The target is a TfoX/Sxy family DNA transformation protein from Alphaproteobacteria.

Target sequence: MSSVDPMPLGAHLNPDDPVDSVRYLGPKSKRELNELNIMTVADLVNYGVIDAFLAVKAAGHPVTLNFLWAMFAGLMDLDFHKIPKEFKDAVKSELKSDGKVDNPSTD

Starting nanobody, numbered sequentially rather than by an antibody scheme: QVQLVESGGGLVQPGGSLRLSCAASRSLSIFSIIGWYRQAPGKERESVASHRFLSPPEYADSVKGRFTISRDNAKNTVYLQMNSLKPEDTAVYYCTTYKRRTNEESWGQGTQVTVSS

The two are predicted to dock like this:
Amino acid sequence: MSSVDPMPLGAHLNPDDPVDSVRYLGPKSKRELNELNIMTVADLVNYGVIDAFLAVKAAGHPVTLNFLWAMFAGLMDLDFHKIPKEFKDAVKSELKSDGKVDNPSTD
Amino acid sequence: QVQLVESGGGLVQPGGSLRLSCAASRSLSIFSIIGWYRQAPGKERESVASHRFLSPPEYADSVKGRFTISRDNAKNTVYLQMNSLKPEDTAVYYCTTYKRRTNEESWGQGTQVTVSS
């Protein structure tokens, strides 16, 4: 199986919808994201899902990779257990390189 | 650096269609922004189409409804489907990728599209 193609934003989501309209995101997720001024679906997408996860974690909230998967699955309107392995691998690769490219001016 | 090579340009009559392809030298990250720009003689380069993961594709007003950007990551290829072509679409078309986290931008060499009777 080759690289997975990017999937679109879930068809029922509008950019101005609050973040807790996203499947798998509830009041706790809303509060944690709102602390970063991530209020809407558009805010989350523009901030970057991986960046948002890292920022929530850096703020001291007890989050795991399941939170990251929840945000992606909810935004793509996928069943949590049907996230393609290739997609998860791509995200994990970005997380790995993120630690080495926190200062992008070096490249 | 990813190398990008466009193909599929040519001469086509008004109302015709072309599909531009852009081959990448290695796997494109799904987190890279893909795009197509064009430059007509004597004009500034302009964005035609772009796509960012989890956002709708964006198009210049002059091409909305006629052009479609897409990608096939299994083939490391970006596409621009151009329908209902007009003489004002005549330009060199460039494929681009941009990775925001590394601020890395890549451009192809361009492919000529000419729409003429």
């Amino acid at each position: 199986m080759s690289s997975v193609d990017p999937m679109p934003l879930g068809a029922h989501l509008n950019p101005d919808d609050p973040v807790d309209s996203v499947r798998y995101l509830g009041p706790k997720s809303k509060r944690e994201l709102n602390e970063l001024n991530i209020m809407t679906v558009a805010d989350l997408v523009n901030y970057g899902v991986i960046d948002a996860f890292l920022a929530v974690k850096a703020a001291g909230h007890p989050v795991t990779l399941n939170f990251l998967w929840a945000m992606f699955a909810g935004l793509m309107d996928l069943d949590f257990h049907k996230i393609p392995k290739e997609f998860k691998d791509a995200v994990k690769s970005e997380l790995k390189s993120d630690g080495k490219v926190d200062n992008p001016s070096t490249d | 650096q990813v190398q990008l090579v466009e193909s599929g340009g040519g001469l086509v009559q008004p109302g015709g269609s072309l599909r531009l392809s852009c081959a990448a030298s290695r796997s494109l990250s799904i987190f890279s922004i893909i795009g197509w720009y064009r430059q007509a003689p004597g004009k500034e380069r302009e964005s035609v189409a772009s796509h960012r993961f989890l956002s709708p594709p964006e198009y210049a007003d002059s091409v909305k409804g006629r052009f479609t950007i897409s990608r096939d990551n299994a083939k490391n290829t970006v596409y621009l489907q151009m329908n209902s072509l007009k003489p004002e679409d005549t330009a060199v078309y460039y494929c681009t990728t941009y990775k925001r986290r590394t601020n890395e931008e890549s451009w192809g060499q361009g492919t000529q599209v000419t729409v003429s009777s």

Every structure and every effect on binding described here is computed, not measured.

The first candidate carries p.Ile30Phe in CDR1, where isoleucine rests against target Pro6 and Phe87. In this variant, predicted recognition of the target improves over the starting nanobody. The pose shifts: phenylalanine keeps both contacts and adds target Met7, Glu86 and Ala90, while binder Arg101 gains a salt bridge to target Glu94. The larger ring probably covers this mostly nonpolar patch better. This candidate becomes the parent sequence, on which further mutations are made.

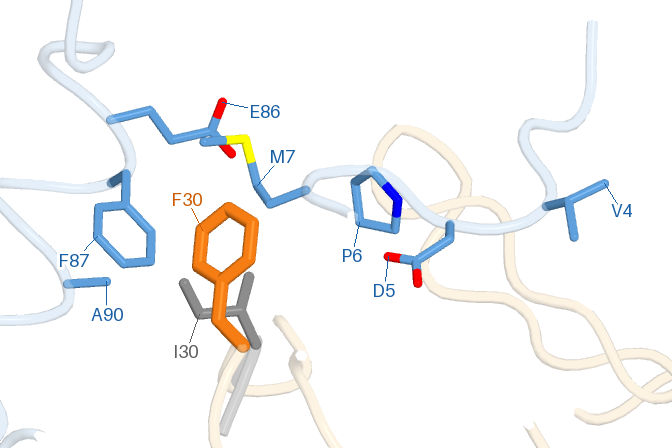
Position 30 with p.Ile30Phe, the old side chain gray and the new one orange, among blue target residues including Pro6, Met7 and Phe87. The close-ups each come from a single predicted structure, whose polar contacts are dashed; a bond that most other predictions lack is treated as absent in the text.

Next come p.Phe30Ile, p.Phe31Val and p.Arg101Val together. Phe30 covers the patch just described, Phe31 nestles among target residues including Ile50, Phe72 and Phe87, and Arg101 in CDR3 pairs with target Asp51, Glu94 and Asp98. With these mutations, the binder is expected to bind far less avidly. No reliable pose emerges. Losing two rings and a positive charge plausibly weakens both packing and attraction, though their shares cannot be separated.

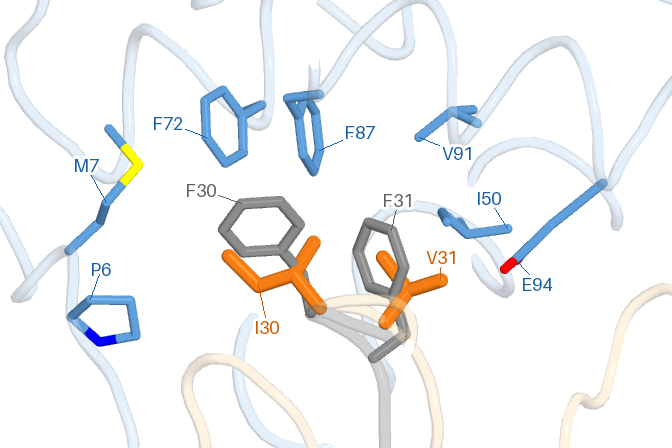
Mutations p.Phe31Val and p.Phe30Ile, with target Pro6, Ile50, Phe72 and Phe87.

Mutation p.Pro56Gln replaces a CDR2 proline that has no lasting contact with the target. In terms of predicted binding, it makes the binder inferior to the parent sequence. Glutamine finds no steady partner either, although framework Asp72 gains a hydrogen bond to target Ser2. The contacts do not explain the decline.

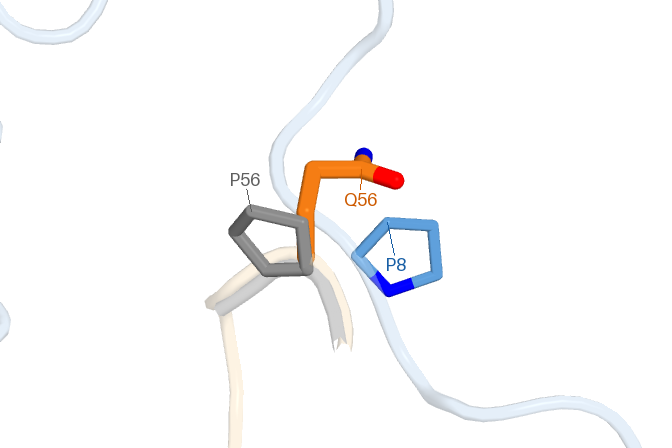
Mutation p.Pro56Gln, with target Pro8.

Also in CDR2, p.Leu54Pro alters a leucine lying against target Val45, Leu75 and Met76. With proline in place, computed binding falls sharply, and the binder cannot be placed with confidence. Proline has less nonpolar reach and constrains the backbone, either of which could spoil the fit.

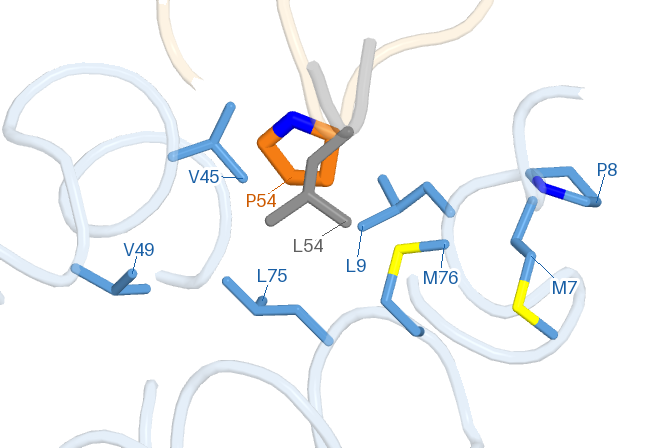
Mutation p.Leu54Pro, with target Val45, Leu75 and Met76.

One position earlier, p.Phe53Thr removes a ring that touches target Met7, Phe72 and Phe87. The binder carrying it underperforms the parent sequence in modelled binding. Threonine only grazes target Asp5 and Met7. Binder Leu54 now reaches target Phe72, and binder Ser70 meets target Ser3, but these gains apparently cannot replace a large aromatic side chain.

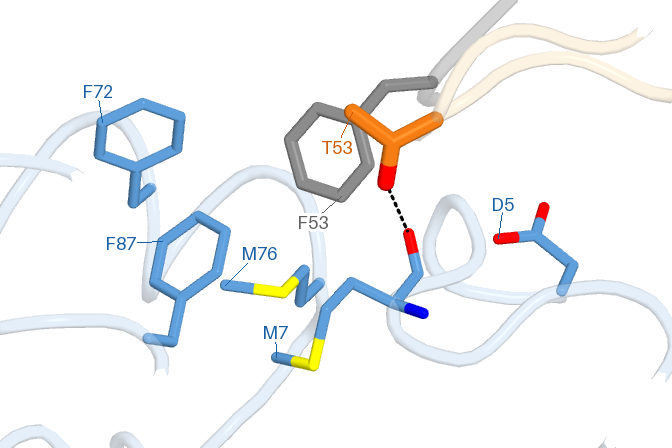
Mutation p.Phe53Thr, with target Asp5, Met7, Phe72 and Phe87.

The next candidate combines p.Phe30Leu, p.Ile34Leu and p.Arg52Gln. Phe30 lies on the patch around target Pro6 and Phe87, Ile34 in CDR1 has no stable target contact, and Arg52 in CDR2 hydrogen-bonds to the backbone of target Val45 and Asn46. Given these mutations, predicted binding drops steeply. No dependable pose results; the lost ring and lost arginine are both plausible causes.

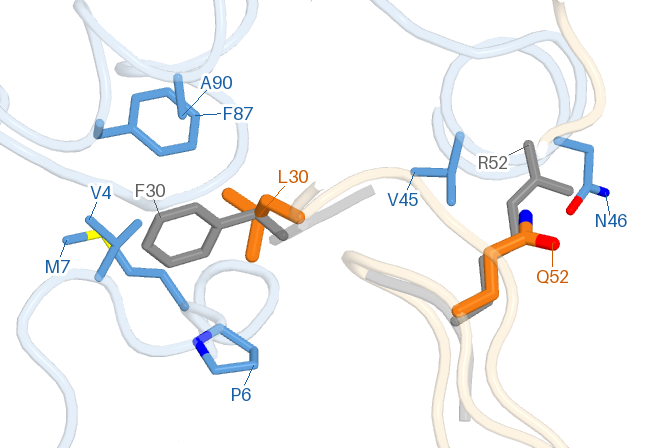
Mutations p.Phe30Leu and p.Arg52Gln, with target Pro6, Val45, Asn46 and Phe87.

Another combination brings p.Leu28Ile and p.Ser29Arg in CDR1 together with p.Pro56Gln. Of the old residues, only Ser29 has a steady contact, a hydrogen bond to target Glu94. In this variant, computed recognition is improved over the parent sequence. In a shifted pose, Arg29 forms a salt bridge with target Asp5 and a backbone hydrogen bond to Glu94, which Ile28 also brushes. Gln56 meets target Met7, while binder Phe31 leaves target Phe72 and Phe87. The new charge pair may help, but no mutation can be credited individually. All three enter the parent sequence, including the glutamine that was unfavorable alone.

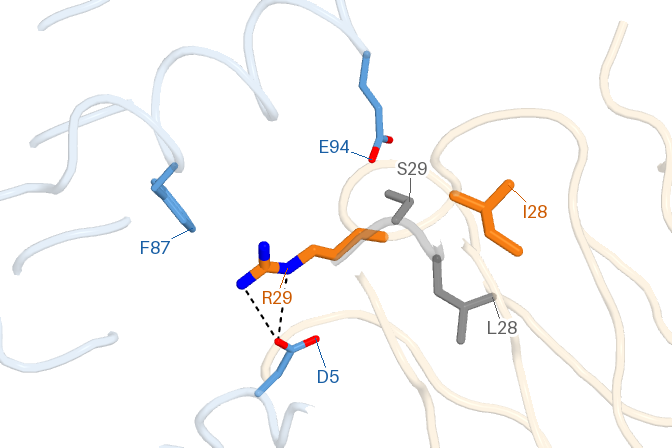
Mutations p.Ser29Arg and p.Leu28Ile, with target Asp5, Phe87 and Glu94.

In CDR3, p.Lys99Asp reverses the charge of a lysine paired with target Asp98. With it, the binder is predicted to bind much less avidly, and its placement becomes uncertain. Aspartate probably turns an attraction into repulsion beside this acidic helix.

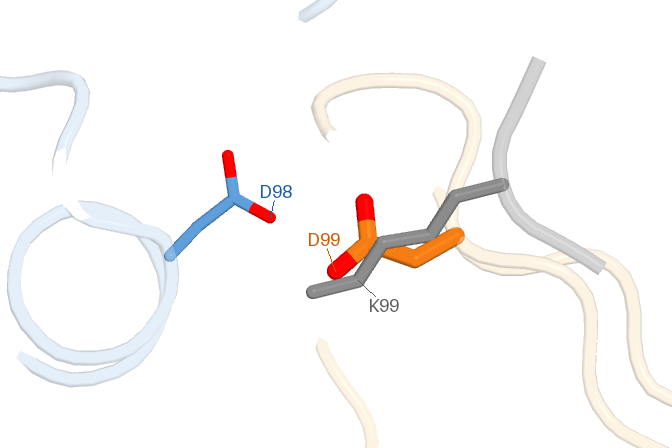
Mutation p.Lys99Asp laid onto the parent's pose, with target Asp98.

Mutation p.Phe53Tyr adds a hydroxyl to the CDR2 ring, which in this parent touches target Asp5, Pro6, Phe72, Met76 and Phe87. For predicted binding, it makes the binder superior to the parent sequence. Tyrosine gives up the nonpolar contacts but lies against Asp5 and hydrogen-bonds to it. Binder Arg29, Phe30 and His51 gain contacts with target Glu86, Ile50 and Met7, respectively, while CDR1 loses hydrogen bonds to target Glu94. A ring with a polar tip seems to suit the nearby carboxylate. Tyr53 joins the parent sequence.

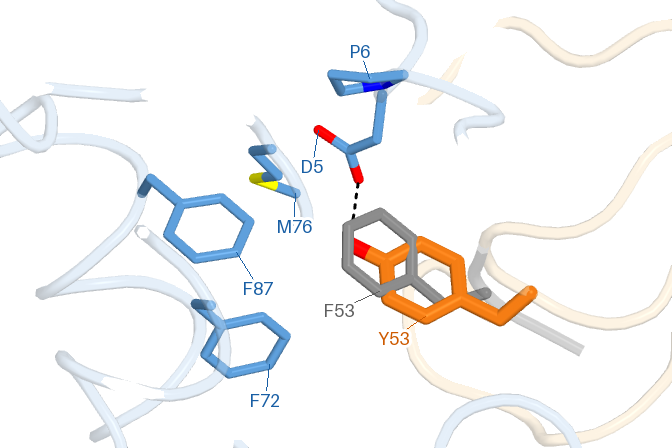
Mutation p.Phe53Tyr, with target Asp5, Pro6, Phe72, Met76 and Phe87.

Back in CDR1, p.Phe31Pro replaces a residue that now only skims target Glu94. With proline in place, modelled binding falls heavily, leaving no trustworthy pose. So light a contact hardly explains this; proline may distort the loop that presents binder Arg29 and Phe30.

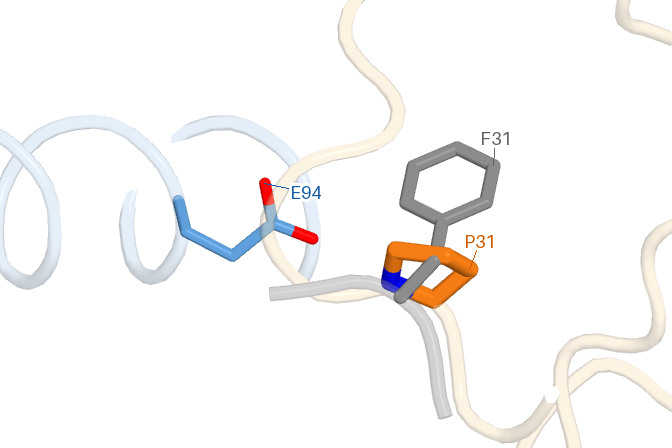
Mutation p.Phe31Pro, with target Glu94.

Mutation p.Leu54Trp enlarges the CDR2 leucine, which now sits against target Pro8 and shares a backbone-to-backbone hydrogen bond with target Leu9. The resulting binder is predicted to underperform the parent sequence by a wide margin. It has no well-defined pose, perhaps because the bulky indole keeps the two backbones apart.

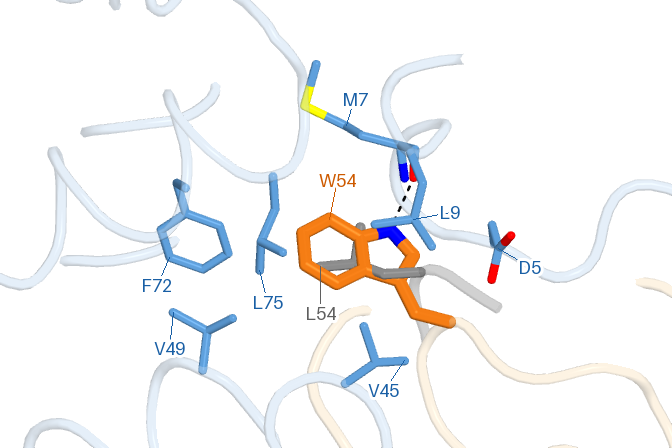
Mutation p.Leu54Trp, with target Met7, Leu9, Val45 and Leu75.

Now p.Arg52Gln is tried alone, changing the arginine that leans on target Asn46 and hydrogen-bonds to its backbone. Given this mutation, computed binding drops greatly. Glutamine still touches Asn46, but hydrogen-bonds to the side chain instead. Binder Asn73 loses its backbone bond with target Ser3, and binder Arg100 leaves target Asp51 while gaining a bond to the Asn46 backbone. Arginine's reach and charge probably matter beyond simply supplying a hydrogen bond.

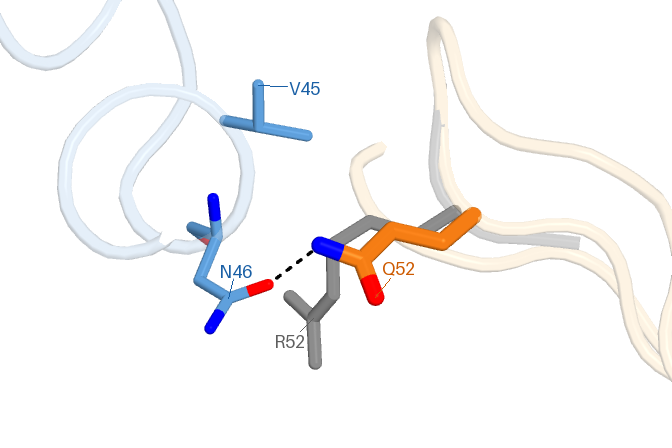
Mutation p.Arg52Gln, with target Val45 and Asn46.

The following candidate carries p.Arg52His, p.Pro57Leu and p.Arg100Tyr. In CDR2, Arg52 holds target Asn46 and Pro57 touches target Met7; in CDR3, Arg100 lies along target Tyr47 and Asp51. In this variant, predicted recognition is far poorer than in the parent sequence. No pose is secure enough to interpret, but removing two arginines may be costly against an acidic site.

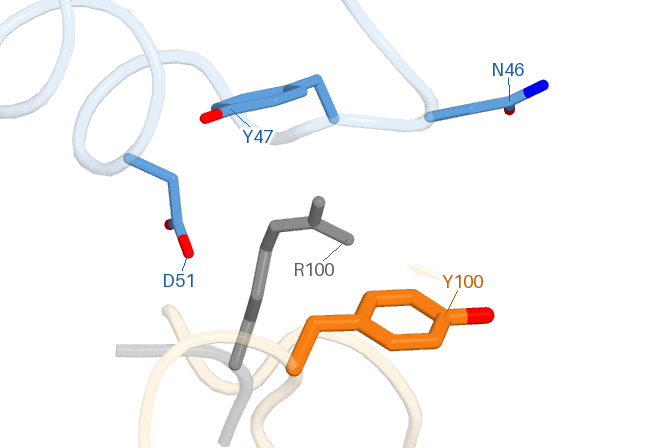
Mutation p.Arg100Tyr laid onto the parent's pose, with target Asn46, Tyr47 and Asp51.

Mutations p.Arg29Pro, p.Phe31Tyr and p.Arg101Lys also arrive together. Arg29 pairs with target Asp5 and Glu86, Phe31 grazes target Glu94, and Arg101 bridges target Asp51, Glu94 and Asp98 while touching the target's Ile50 and Leu54. With this set, the binder is expected to bind far less avidly, and no convincing pose is found. Proline cannot form salt bridges, and lysine may not span three carboxylates as arginine does, but neither effect is isolated.

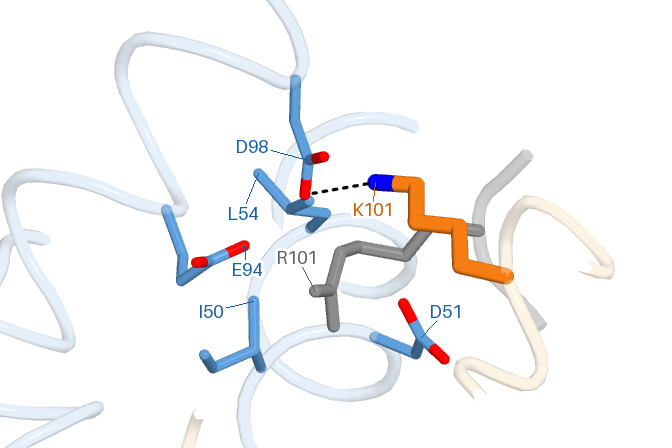
Mutation p.Arg101Lys, with target Asp51, Glu94 and Asp98.

Mutation p.Leu54Gln puts a polar side chain of similar size where the binder's leucine meets target Pro8 and Leu9. In modelled binding, it leaves the binder far inferior to the parent sequence. Glutamine contacts target Phe72 instead, while binder Tyr53 loses target Asp5 and binder His51 loses target Met7. This suggests that leucine helps seat its CDR2 neighbors.

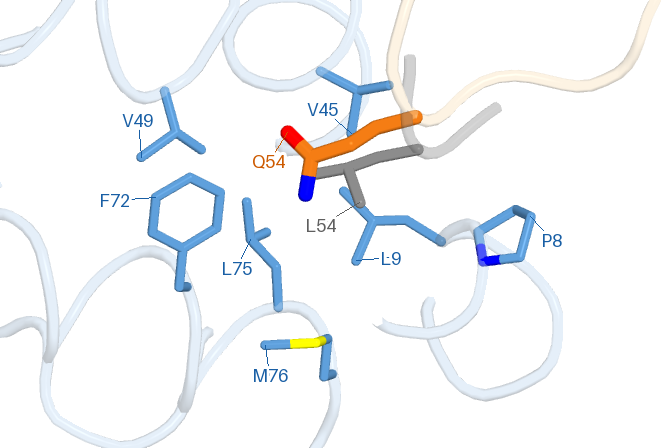
Mutation p.Leu54Gln, with target Pro8, Leu9 and Phe72.

At the same contact with target Pro8 and Leu9, p.Leu54Lys introduces a positive charge. With lysine in place, predicted binding falls steeply, and the pose is unresolved. Although the target offers acidic partners elsewhere, burying a charge in these nonpolar surroundings is probably expensive.

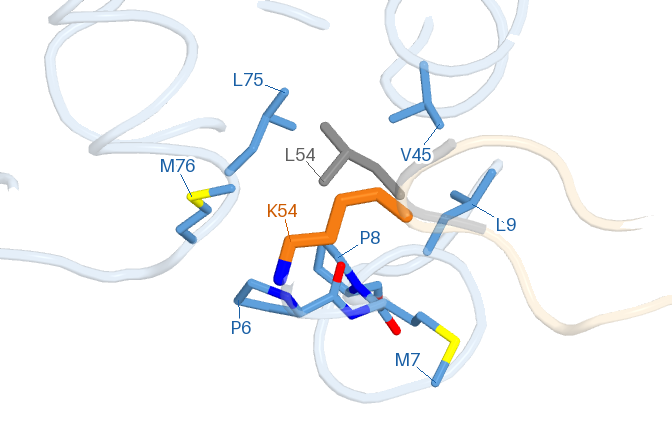
Mutation p.Leu54Lys laid onto the parent's pose, with target Pro8, Leu9, Val45 and Leu75.

In CDR3, p.Arg100Ile exchanges the arginine lying along target Tyr47 and Asp51 for a branched hydrocarbon. This binder greatly underperforms the parent sequence in computed binding. Isoleucine retains only Tyr47, and binder Arg52 and Tyr53 lose their hydrogen bonds to the target. A shorter, neutral side chain seems unable to serve both an aromatic and an acidic neighbor.

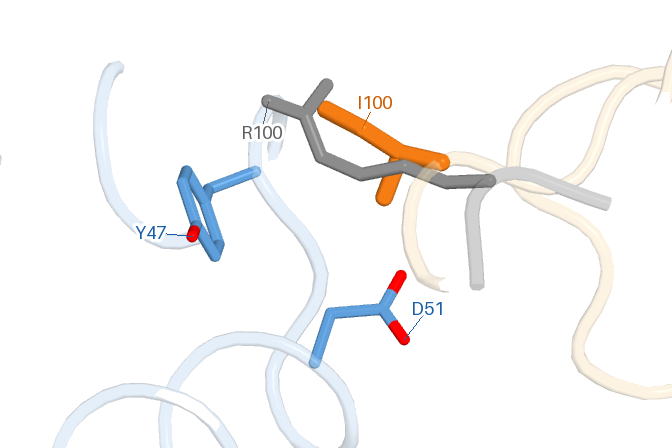
Mutation p.Arg100Ile, with target Tyr47 and Asp51.

Mutation p.Arg100Phe offers a ring to that arginine's partners, target Tyr47 and Asp51. Given this change, predicted binding drops sharply. Phenylalanine touches target Asn46 and Tyr47 but not Asp51, and binder Arg101 loses its salt bridge to target Glu94. Aromatic packing appears no substitute for arginine's length and charge.

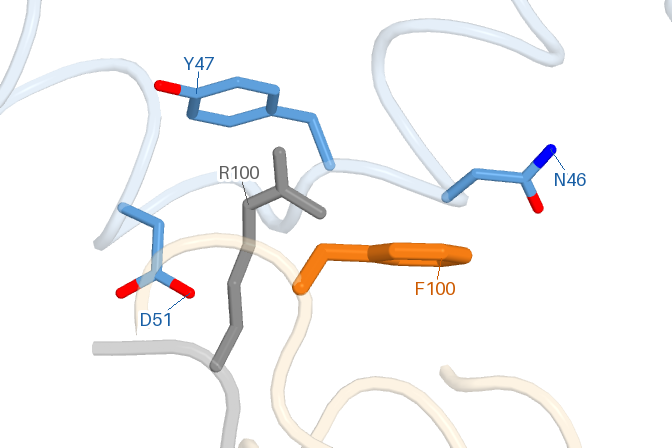
Mutation p.Arg100Phe, with target Asn46, Tyr47 and Asp51.

Another candidate joins p.Arg29Tyr, p.His51Arg and p.Arg101Glu. Arg29 pairs with target Asp5 and Glu86, His51 in CDR2 rests on target Met7, and Arg101 engages target Asp51, Glu94 and Asp98. In this variant, modelled recognition is much poorer than in the parent sequence, with no reliable pose. Repulsion between glutamate and the three acids is a likely contributor, though the other mutations may also matter.

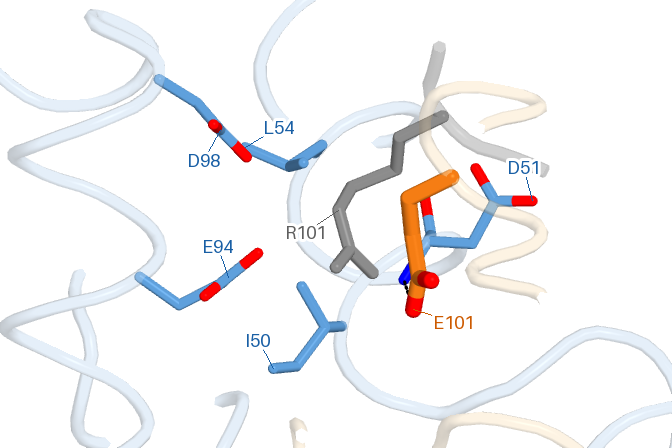
Mutation p.Arg101Glu, with target Asp51, Glu94 and Asp98.

The best design overall carries p.Leu28Ile, p.Ser29Arg, p.Ile30Phe, p.Phe53Tyr and p.Pro56Gln. It has a confidently modelled interface and is predicted to bind far better than the starting nanobody.

Final sequence: QVQLVESGGGLVQPGGSLRLSCAASRSIRFFSIIGWYRQAPGKERESVASHRYLSQPEYADSVKGRFTISRDNAKNTVYLQMNSLKPEDTAVYYCTTYKRRTNEESWGQGTQVTVSS

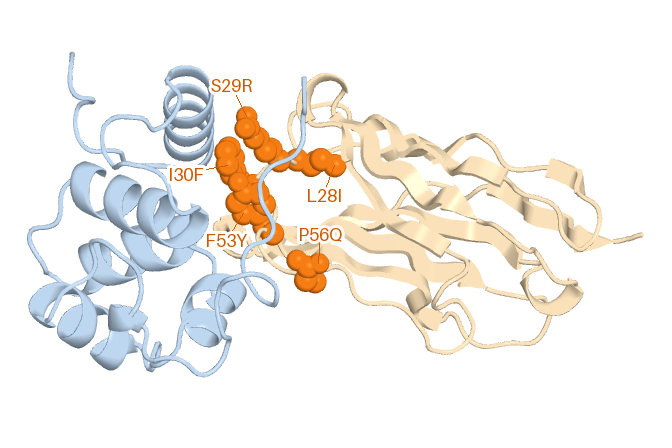
The whole final complex, with the target pale blue, the binder pale orange and the side chains that differ from the start as orange spheres.

Against this target, the predictions favor positive side chains facing its acids. Binder Arg29 pairs with target Asp5 and Glu86, while binder Lys99, Arg100 and Arg101 together cover target Asp51, Glu94 and Asp98. Arginine is also preferred at binder position 52, where it reaches the backbone of target Asn46.

The predictions also favor phenylalanine at binder position 30, against target Ile50, Phe87, Ala90 and Val91, and a CDR2 that follows the target's N-terminal loop. There, binder Tyr53 donates a hydrogen bond to target Asp5, binder Gln56 bonds to the backbone of target Met7, and the medium-sized, nonpolar Leu54 of the binder fits beside target Pro8 and Leu9.

In the binder, they disfavor an acid at 99, hydrophobic replacements at 100, glutamine at 52, a small side chain at 53, proline at 31 or 54, and bulky, polar or charged residues at 54. Replacing Arg29 or Arg101 also looks unfavorable, although that evidence comes only from combined mutations.